Designing a minibinder against a bacterial DUF3597 domain

How does a helical binder hold a surface where nonpolar side chains sit among charges of both signs? The site on this bacterial DUF3597 domain-containing protein mixed valine, leucine and isoleucine with aspartates, a lysine, an arginine and several serines. Covering the nonpolar parts meant stripping water from polar neighbors, which then needed new partners.

Target sequence: MSILGNILGKIFKRKDEPKAPSAPSQPAPTSTPVQPQVTAAAATAPQPAPAVDVAGILDFMNEQRDQKLNWRTSIVDLMKLCGMESSLAERKELADELGYTGDKSDSASMNIWLHKQVLQKIVDNGGQLPGDMTP

The starting design was an 86-residue minibinder: SDDLIRRYRRIQRIIRNIIRRLFRKYEKEYRRLIRQGKKEKVYNLLYERAREEGKEVVKNLGISVNQVIDDNEDLMLSLIEELASQ

This is the structural model for those sequences.
């Protein structure tokens, strides 16, 4: 399970189900009424999924804590809020997952980059963040 | 690069020095707890004491005190292991 996937799963409450659905069994015994009309069937583009209020979710999780976490500015605090280990070793693994090419012994640069990238991944997955938190 | 990273690195150094000072200040308490087999409690006490002092260091700077202390995990562990070996 990827560290990024765990973060996204906690925020979006996605289940990464490892089991594929069973092969479909399709008895089709009923007759289908035929609707003959193809007028120009406008293929309706799939509607975009509703944006998820990630700041609201994280703020609600933060309100449950005795000591508040600064998830808006800190990758460590964001990982802690998601119930993740935030050790330097875990952050180095996350950096590898995200393609960090800098010096991982320079944790100041790495942490700032990581936080920015994770926020970008949240937006890429349909999360909504306040405009003042642009990655 | 720039001002945020330089400020972060400076804060890392300040917090590291606070951790060393707090470790020395409470050394007798920590040694007692280590002899009781409670190294995790020593780590947590050192962490929270550093966090309390570190809050003022990072105040209004946009830097998480937790992040800076977690960057010094190896220092805290090495201090505890060094004391335990005495």
């Amino acid at each position: 399970m990827s560290i990024l996937g765990n973060i996204l799963g906690k925020i979006f409450k996605r289940k990464d189900e490892p089991k594929a659905p069973s092969a479909p069994s399709q008895p089709a015994p009923t007759s289908t009424p035929v609707q003959p009309q193809v007028t120009a069937a406008a293929a309706t583009a799939p509607q975009p999924a509703p944006a998820v209020d990630v700041a609201g979710i994280l703020d609600f999780m933060n309100e449950q804590r005795d000591q508040k976490l600064n998830w808006r500015t800190s990758i460590v605090d964001l990982m802690k809020l998601c119930g993740m280990e935030s050790s330097l070793a875990e952050r180095k693994e996350l950096a590898d997952e995200l393609g960090y090419t800098g010096d991982k012994s320079d944790s100041a640069s790495m942490n700032i980059w990581l936080h920015k990238q994770v926020l970008q991944k949240i937006v890429d997955n349909g999360g909504q963040l306040p405009g003042d938190m642009t990655p | 690069s720039d001002d945020l990273i330089r400020r972060y690195r400076r804060i890392q150094r300040i917090i590291r020095n606070i951790i060393r000072r707090l470790f020395r200040k409470y050394e007798k308490e920590y040694r007692r707890l280590i002899r009781q087999g409670k190294k995790e409690k020593v780590y947590n006490l050192l962490y929270e004491r550093a966090r309390e002092e570190g809050k003022e260091v990072v105040k209004n700077l946009g830097i998480s005190v937790n992040q800076v202390i977690d960057d010094n995990e190896d220092l805290m562990l090495s201090l505890i292991e060094e004391l335990a070996s005495q």

Its first helix lay against the target's D106 to I112. Its second reached target Q67, and its third met target S74 to K80, R91, S107 and N111. All structures and outcomes described here came from computation, and none from experiment.

The first round combined D70->N and D71->L in the binder's third helix, and it ranked far lower than the start. D70 had formed a salt bridge with target K80, while D71 had paired with target R91 and hydrogen-bonded to S107 and N111. The variant could not be placed reliably. Leucine cannot replace those hydrogen bonds, but either substitution could have been responsible.

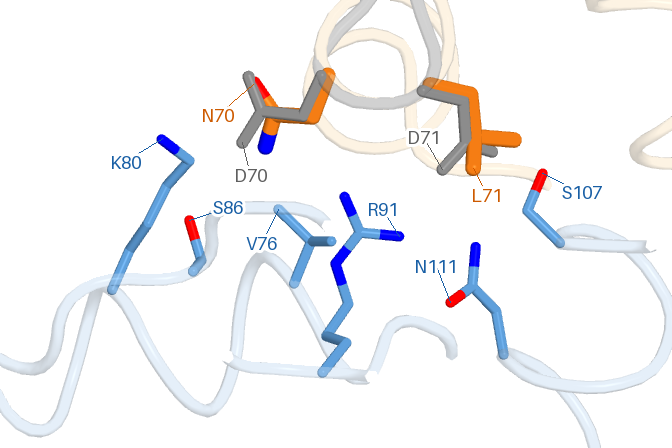
D70->N and D71->L laid onto the earlier pose near target K80, R91, S107 and N111, with old side chains gray, new ones orange and target residues blue. Here and below, any dashes link polar atoms that lie close in one sampled model; some don't hold up in repeat predictions, and the text doesn't count them.

Q67->R with D70->G came out far behind in the prediction, again without a trustworthy pose. Binder Q67 had rested against target S74, V76 and N111, hydrogen-bonding to S74 and the backbone of I75 and V76. Arginine may have been too long for that niche, and glycine may have loosened the helix.

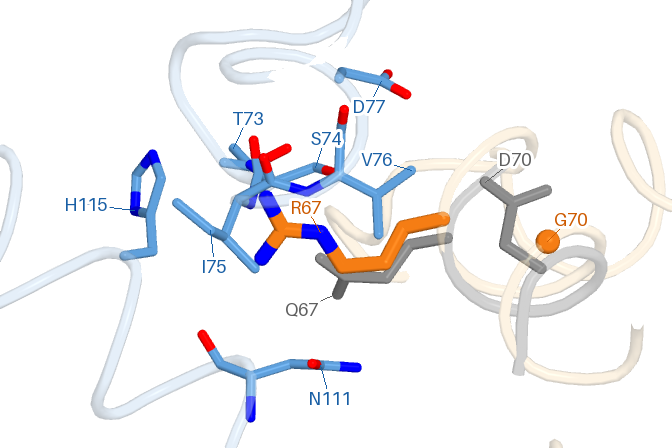
Q67->R and D70->G laid onto the earlier pose, with target S74, I75, V76 and N111.

In the first helix, Y8->H with R9->K was predicted to bind better, and this became the working design. Y8 had touched target A108 and hydrogen-bonded to N111, whereas the smaller histidine settled against I112. Lysine kept the arginine's salt bridge to target D106 and traded a hydrogen bond to S109 for packing against A108. This round alone could not divide the credit.

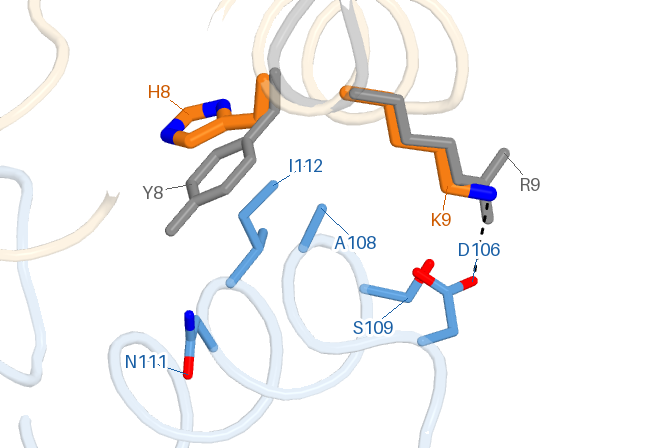
Y8->H and R9->K beside target D106, A108, S109, N111 and I112.

K9->R with N66->D ranked lower than the working design. Arginine resumed its earlier contacts with target D106 and S109. In the third helix, N66 had hydrogen-bonded to target D77. Aspartate gained a salt bridge to K80 but brought its negative charge close to D77, a plausible cost.

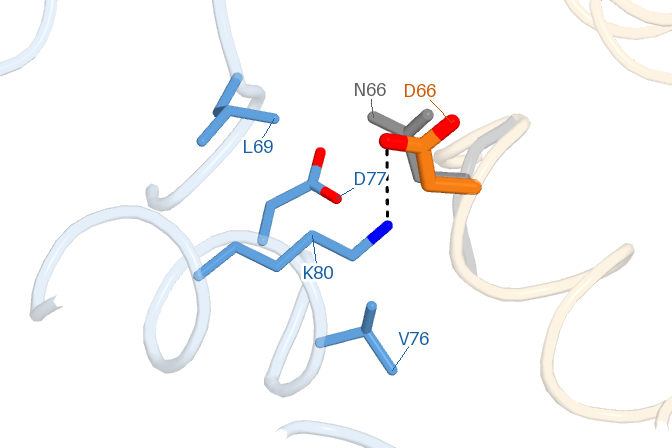
N66->D near target V76, D77 and K80.

Q12->H with D71->N was computed to be strongly unfavorable. Both original side chains had hydrogen-bonded to target S107, and D71 had also engaged R91 and N111. Asparagine preserves an aspartate's shape while changing its charge and hydrogen bonding, but with no dependable pose its effect could not be separated from the histidine's.

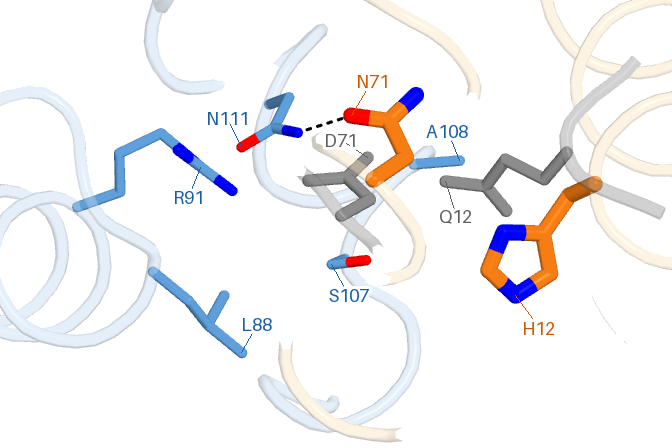
Q12->H and D71->N with target R91, S107, A108 and N111.

The single substitution D70->A came out ahead in the prediction and was carried forward. Alanine gave up the salt bridge to target K80 and the hydrogen bond to S86, stayed against V76, and hydrogen-bonded to R91 through its backbone. Elsewhere, the binder lost hydrogen bonds from Q12 to S107 and from Q67 to the V76 backbone, along with the D71 salt bridge to R91. A small, helix-favoring methyl group probably suited the valine's neighborhood better than a partly desolvated carboxylate.

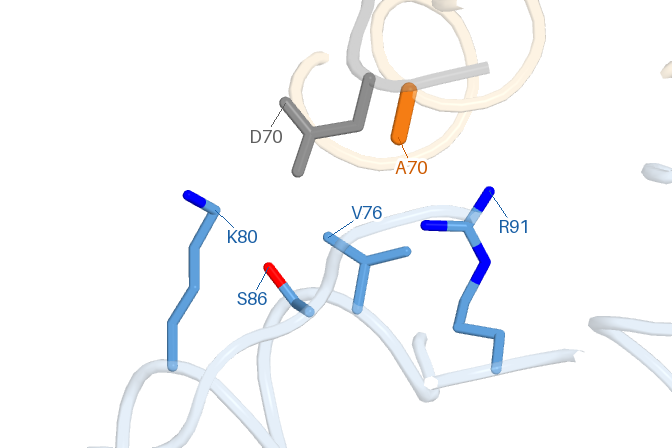
D70->A among target V76, K80, S86 and R91.

Reverting H8->Y made the design much less likely to bind, by the model. Both rings lay against target I112, so the contacts did not explain the drop, though tyrosine's bulk may have fitted less well. Histidine stayed.

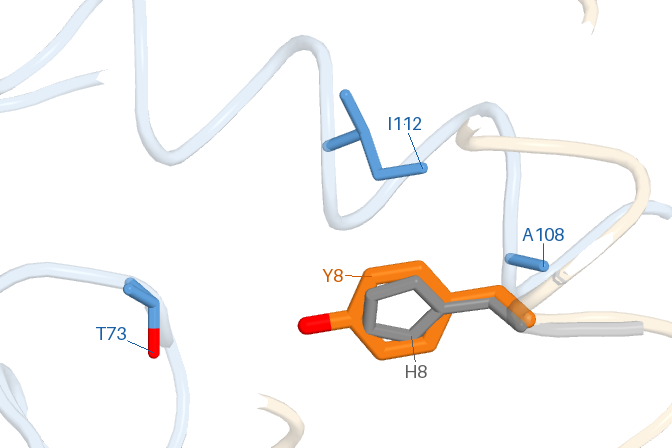
H8->Y beside target T73, A108 and I112.

N66->D with I69->L was predicted to bind worse. Aspartate again paired with target K80 while approaching the like charge of D77, and neither residue at binder position 69 touched the target consistently. New hydrogen bonds appeared elsewhere, including binder Y47 to K80, but binder I5 lost I112 and E73 lost its bond to the L88 backbone.

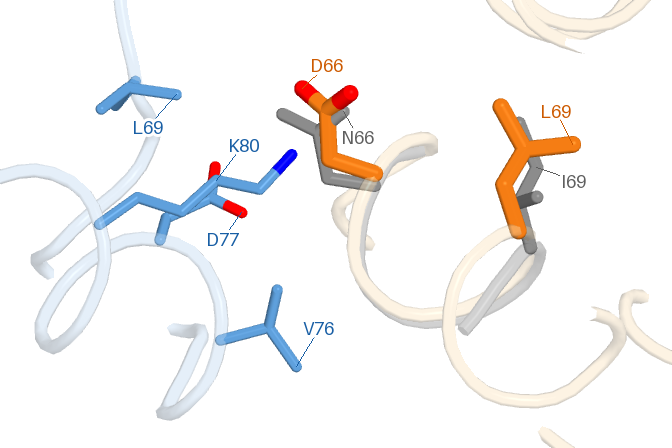
N66->D and I69->L with target V76, D77 and K80.

K9->R with N66->D, now tried with A70 in place, ranked far lower. As before, arginine exchanged packing on target A108 for a hydrogen bond to S109, and aspartate sat by both D77 and K80. Polar contacts gained elsewhere, among them the salt bridge from binder D71 to target R91, did not rescue it.

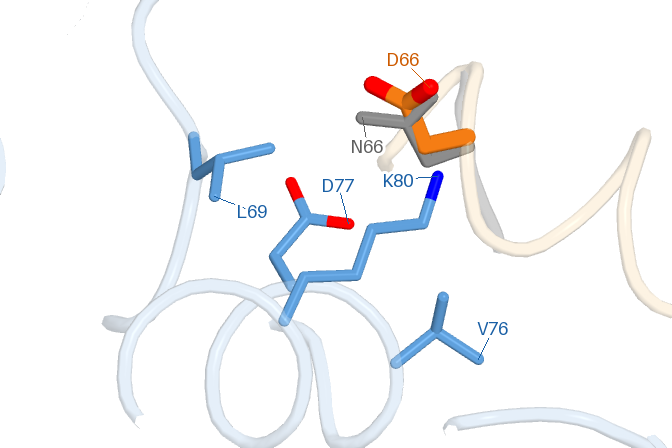
N66->D alongside target L69, V76, D77 and K80.

S78->E, in the third helix, left the prediction essentially unchanged and was not kept. Neither side chain made lasting contact with the target, so the added charge had no evident partner there.

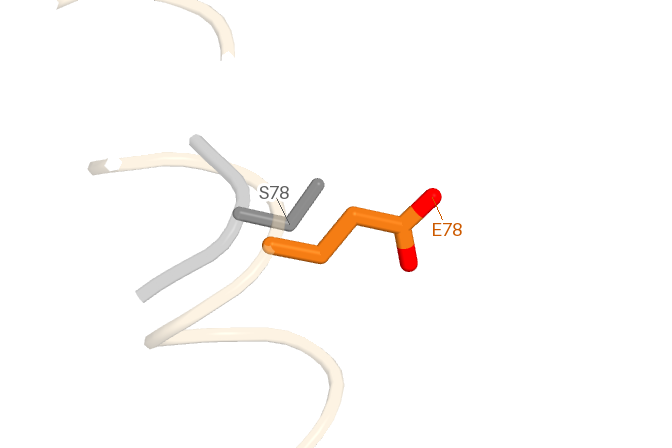
S78->E, with no target residue near enough to draw.

With Y30->I, in the first helix, the design ranked about level, and tyrosine was retained. Neither residue engaged the target steadily. The polar contacts that binder Q12, Q67 and D71 had lost on the arrival of A70 returned without benefit, suggesting that they were not decisive.

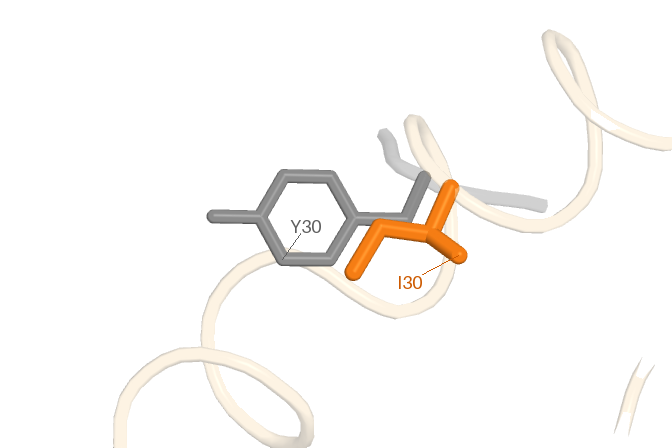
Y30->I, too far from the target for any of its residues to appear.

On its own, K9->R was computed to be highly unfavorable. The salt bridge to target D106 survived, and packing on A108 gave way to the S109 hydrogen bond, while binder Q12 and D71 gained polar contacts. Lysine's slimmer end may have fitted this spot better than a broad guanidinium group. Arginine could thus have accounted for much of the loss when it accompanied N66->D.

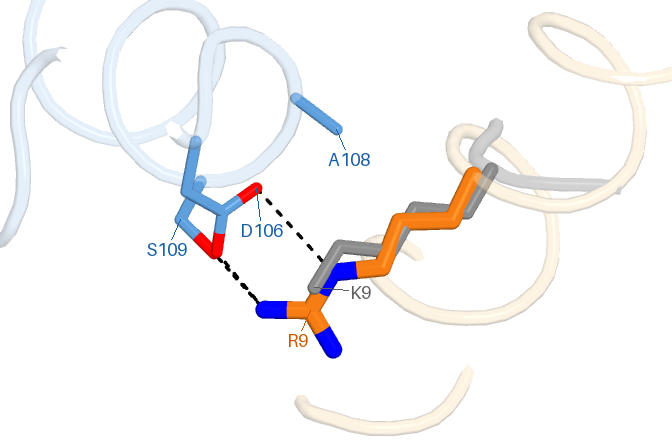
K9->R with target D106, A108 and S109.

H8->Y with E56->K came out behind in the prediction. Tyrosine again took histidine's place against target I112, and position 56, in the second helix, had no stable target contact with either charge. The direction agreed with tyrosine alone, although the contacts did not show why the loss was smaller.

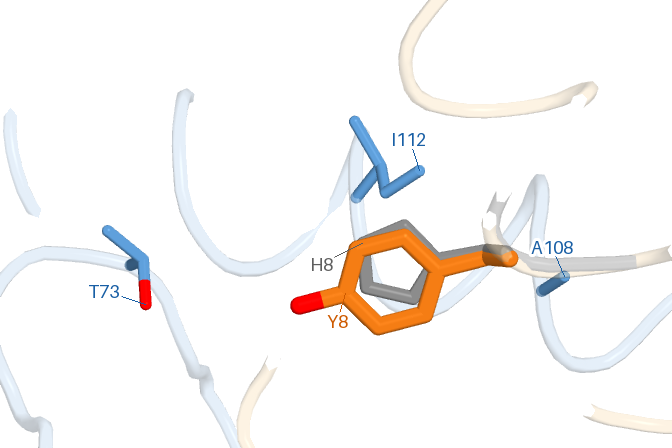
H8->Y near target T73, A108 and I112.

Q12->M was predicted to bind much worse. The glutamine had only grazed target A108, and methionine only brushed S107, which did little to explain so large an effect. Possibly this edge of the interface preferred a polar, readily hydrated group.

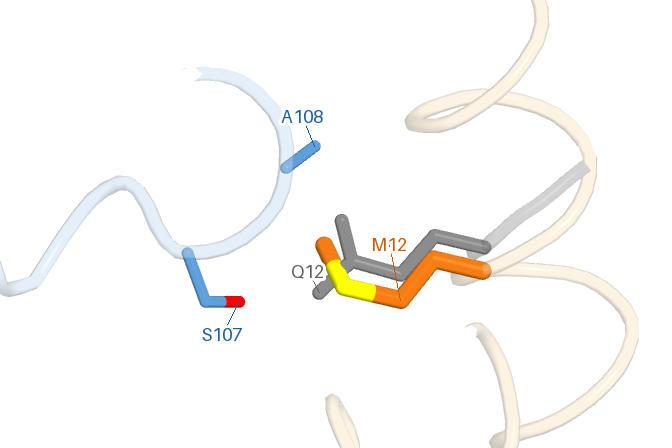
Q12->M next to target S107 and A108.

After E73->L, in the third helix, the design was far less likely to bind, by the model, and its placement became uncertain. The glutamate had lain against target S87 and L88 and hydrogen-bonded to the L88 backbone. Leucine might seem a natural partner for another leucine, but it could not supply that bond, which was probably an anchor.

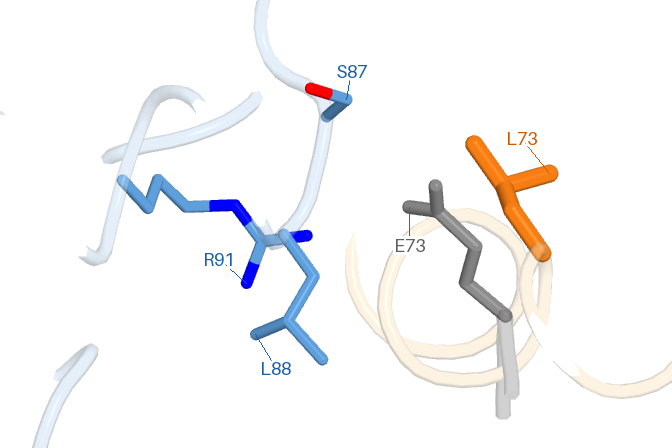
E73->L beside target S87, L88 and R91.

S64->L with Q67->H ranked far lower and yielded no convincing complex. Binder S64, in the loop before the third helix, had hydrogen-bonded to target D77, which a leucine side chain cannot do. A rigid histidine may also have missed the glutamine's bonds to target S74 and the I75 backbone. The two effects could not be separated.

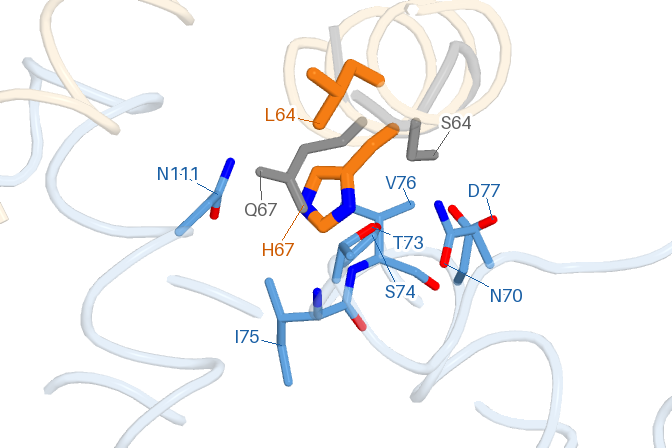
S64->L and Q67->H laid onto the earlier pose, with target S74, I75, V76 and D77.

S85->A, near the binder's C-terminus, was computed to be favorable and joined the working design. Neither residue held any contact with the target. Some packing was even lost, from binder K9 on A108, N66 on D77 and Q67 on N111. Alanine may have stabilized the end of the third helix, but the interface offered no explanation.

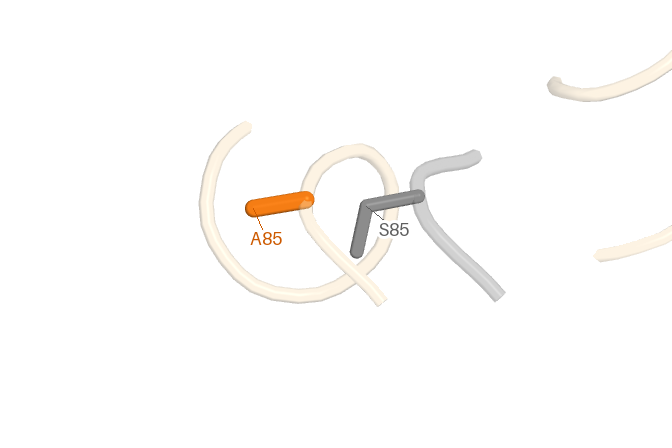
S85->A, with no target residue within drawing range.

The best design overall carried Y8->H, R9->K, D70->A and S85->A. It ranked far higher than the start, and its interface was predicted with confidence.

Final sequence: SDDLIRRHKRIQRIIRNIIRRLFRKYEKEYRRLIRQGKKEKVYNLLYERAREEGKEVVKNLGISVNQVIADNEDLMLSLIEELAAQ

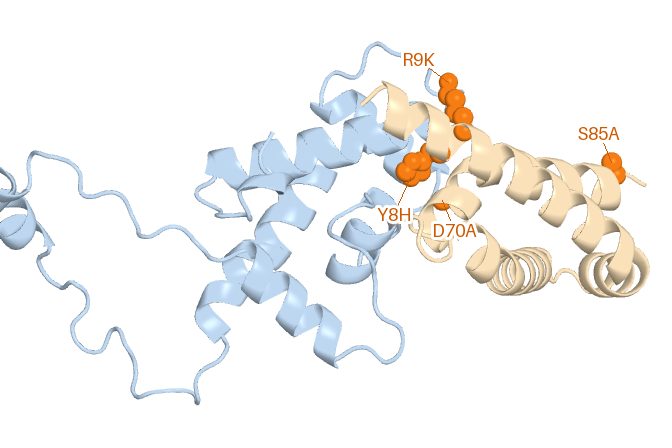
The final complex, with the target pale blue, the binder pale orange and the side chains that differ from the start as orange spheres.

The predictions favored a binder that covered target I112 with L4, I5 and H8 and met target D106 with K9. Histidine at position 8 and lysine at 9 were each preferred to the larger tyrosine and arginine, and glutamine at 12 to methionine. Against target V76, they favored a small alanine at binder position 70, even at the price of a salt bridge. Binder position 73 needed its glutamate, which in the final model reached both the target's L88 backbone and R91.

The remaining polar contacts came from binder S64 and N66 to target D77, binder Q67 to target S74 and the I75 backbone, and binder D71 to target N111. These positions were changed only in pairs, so the case for keeping them was less direct, but every such variant fell behind. The predictions argued against replacing these hydrogen-bonding groups with nonpolar ones, probably against placing an acid beside target D77, and against assuming that more polar contacts make a better design.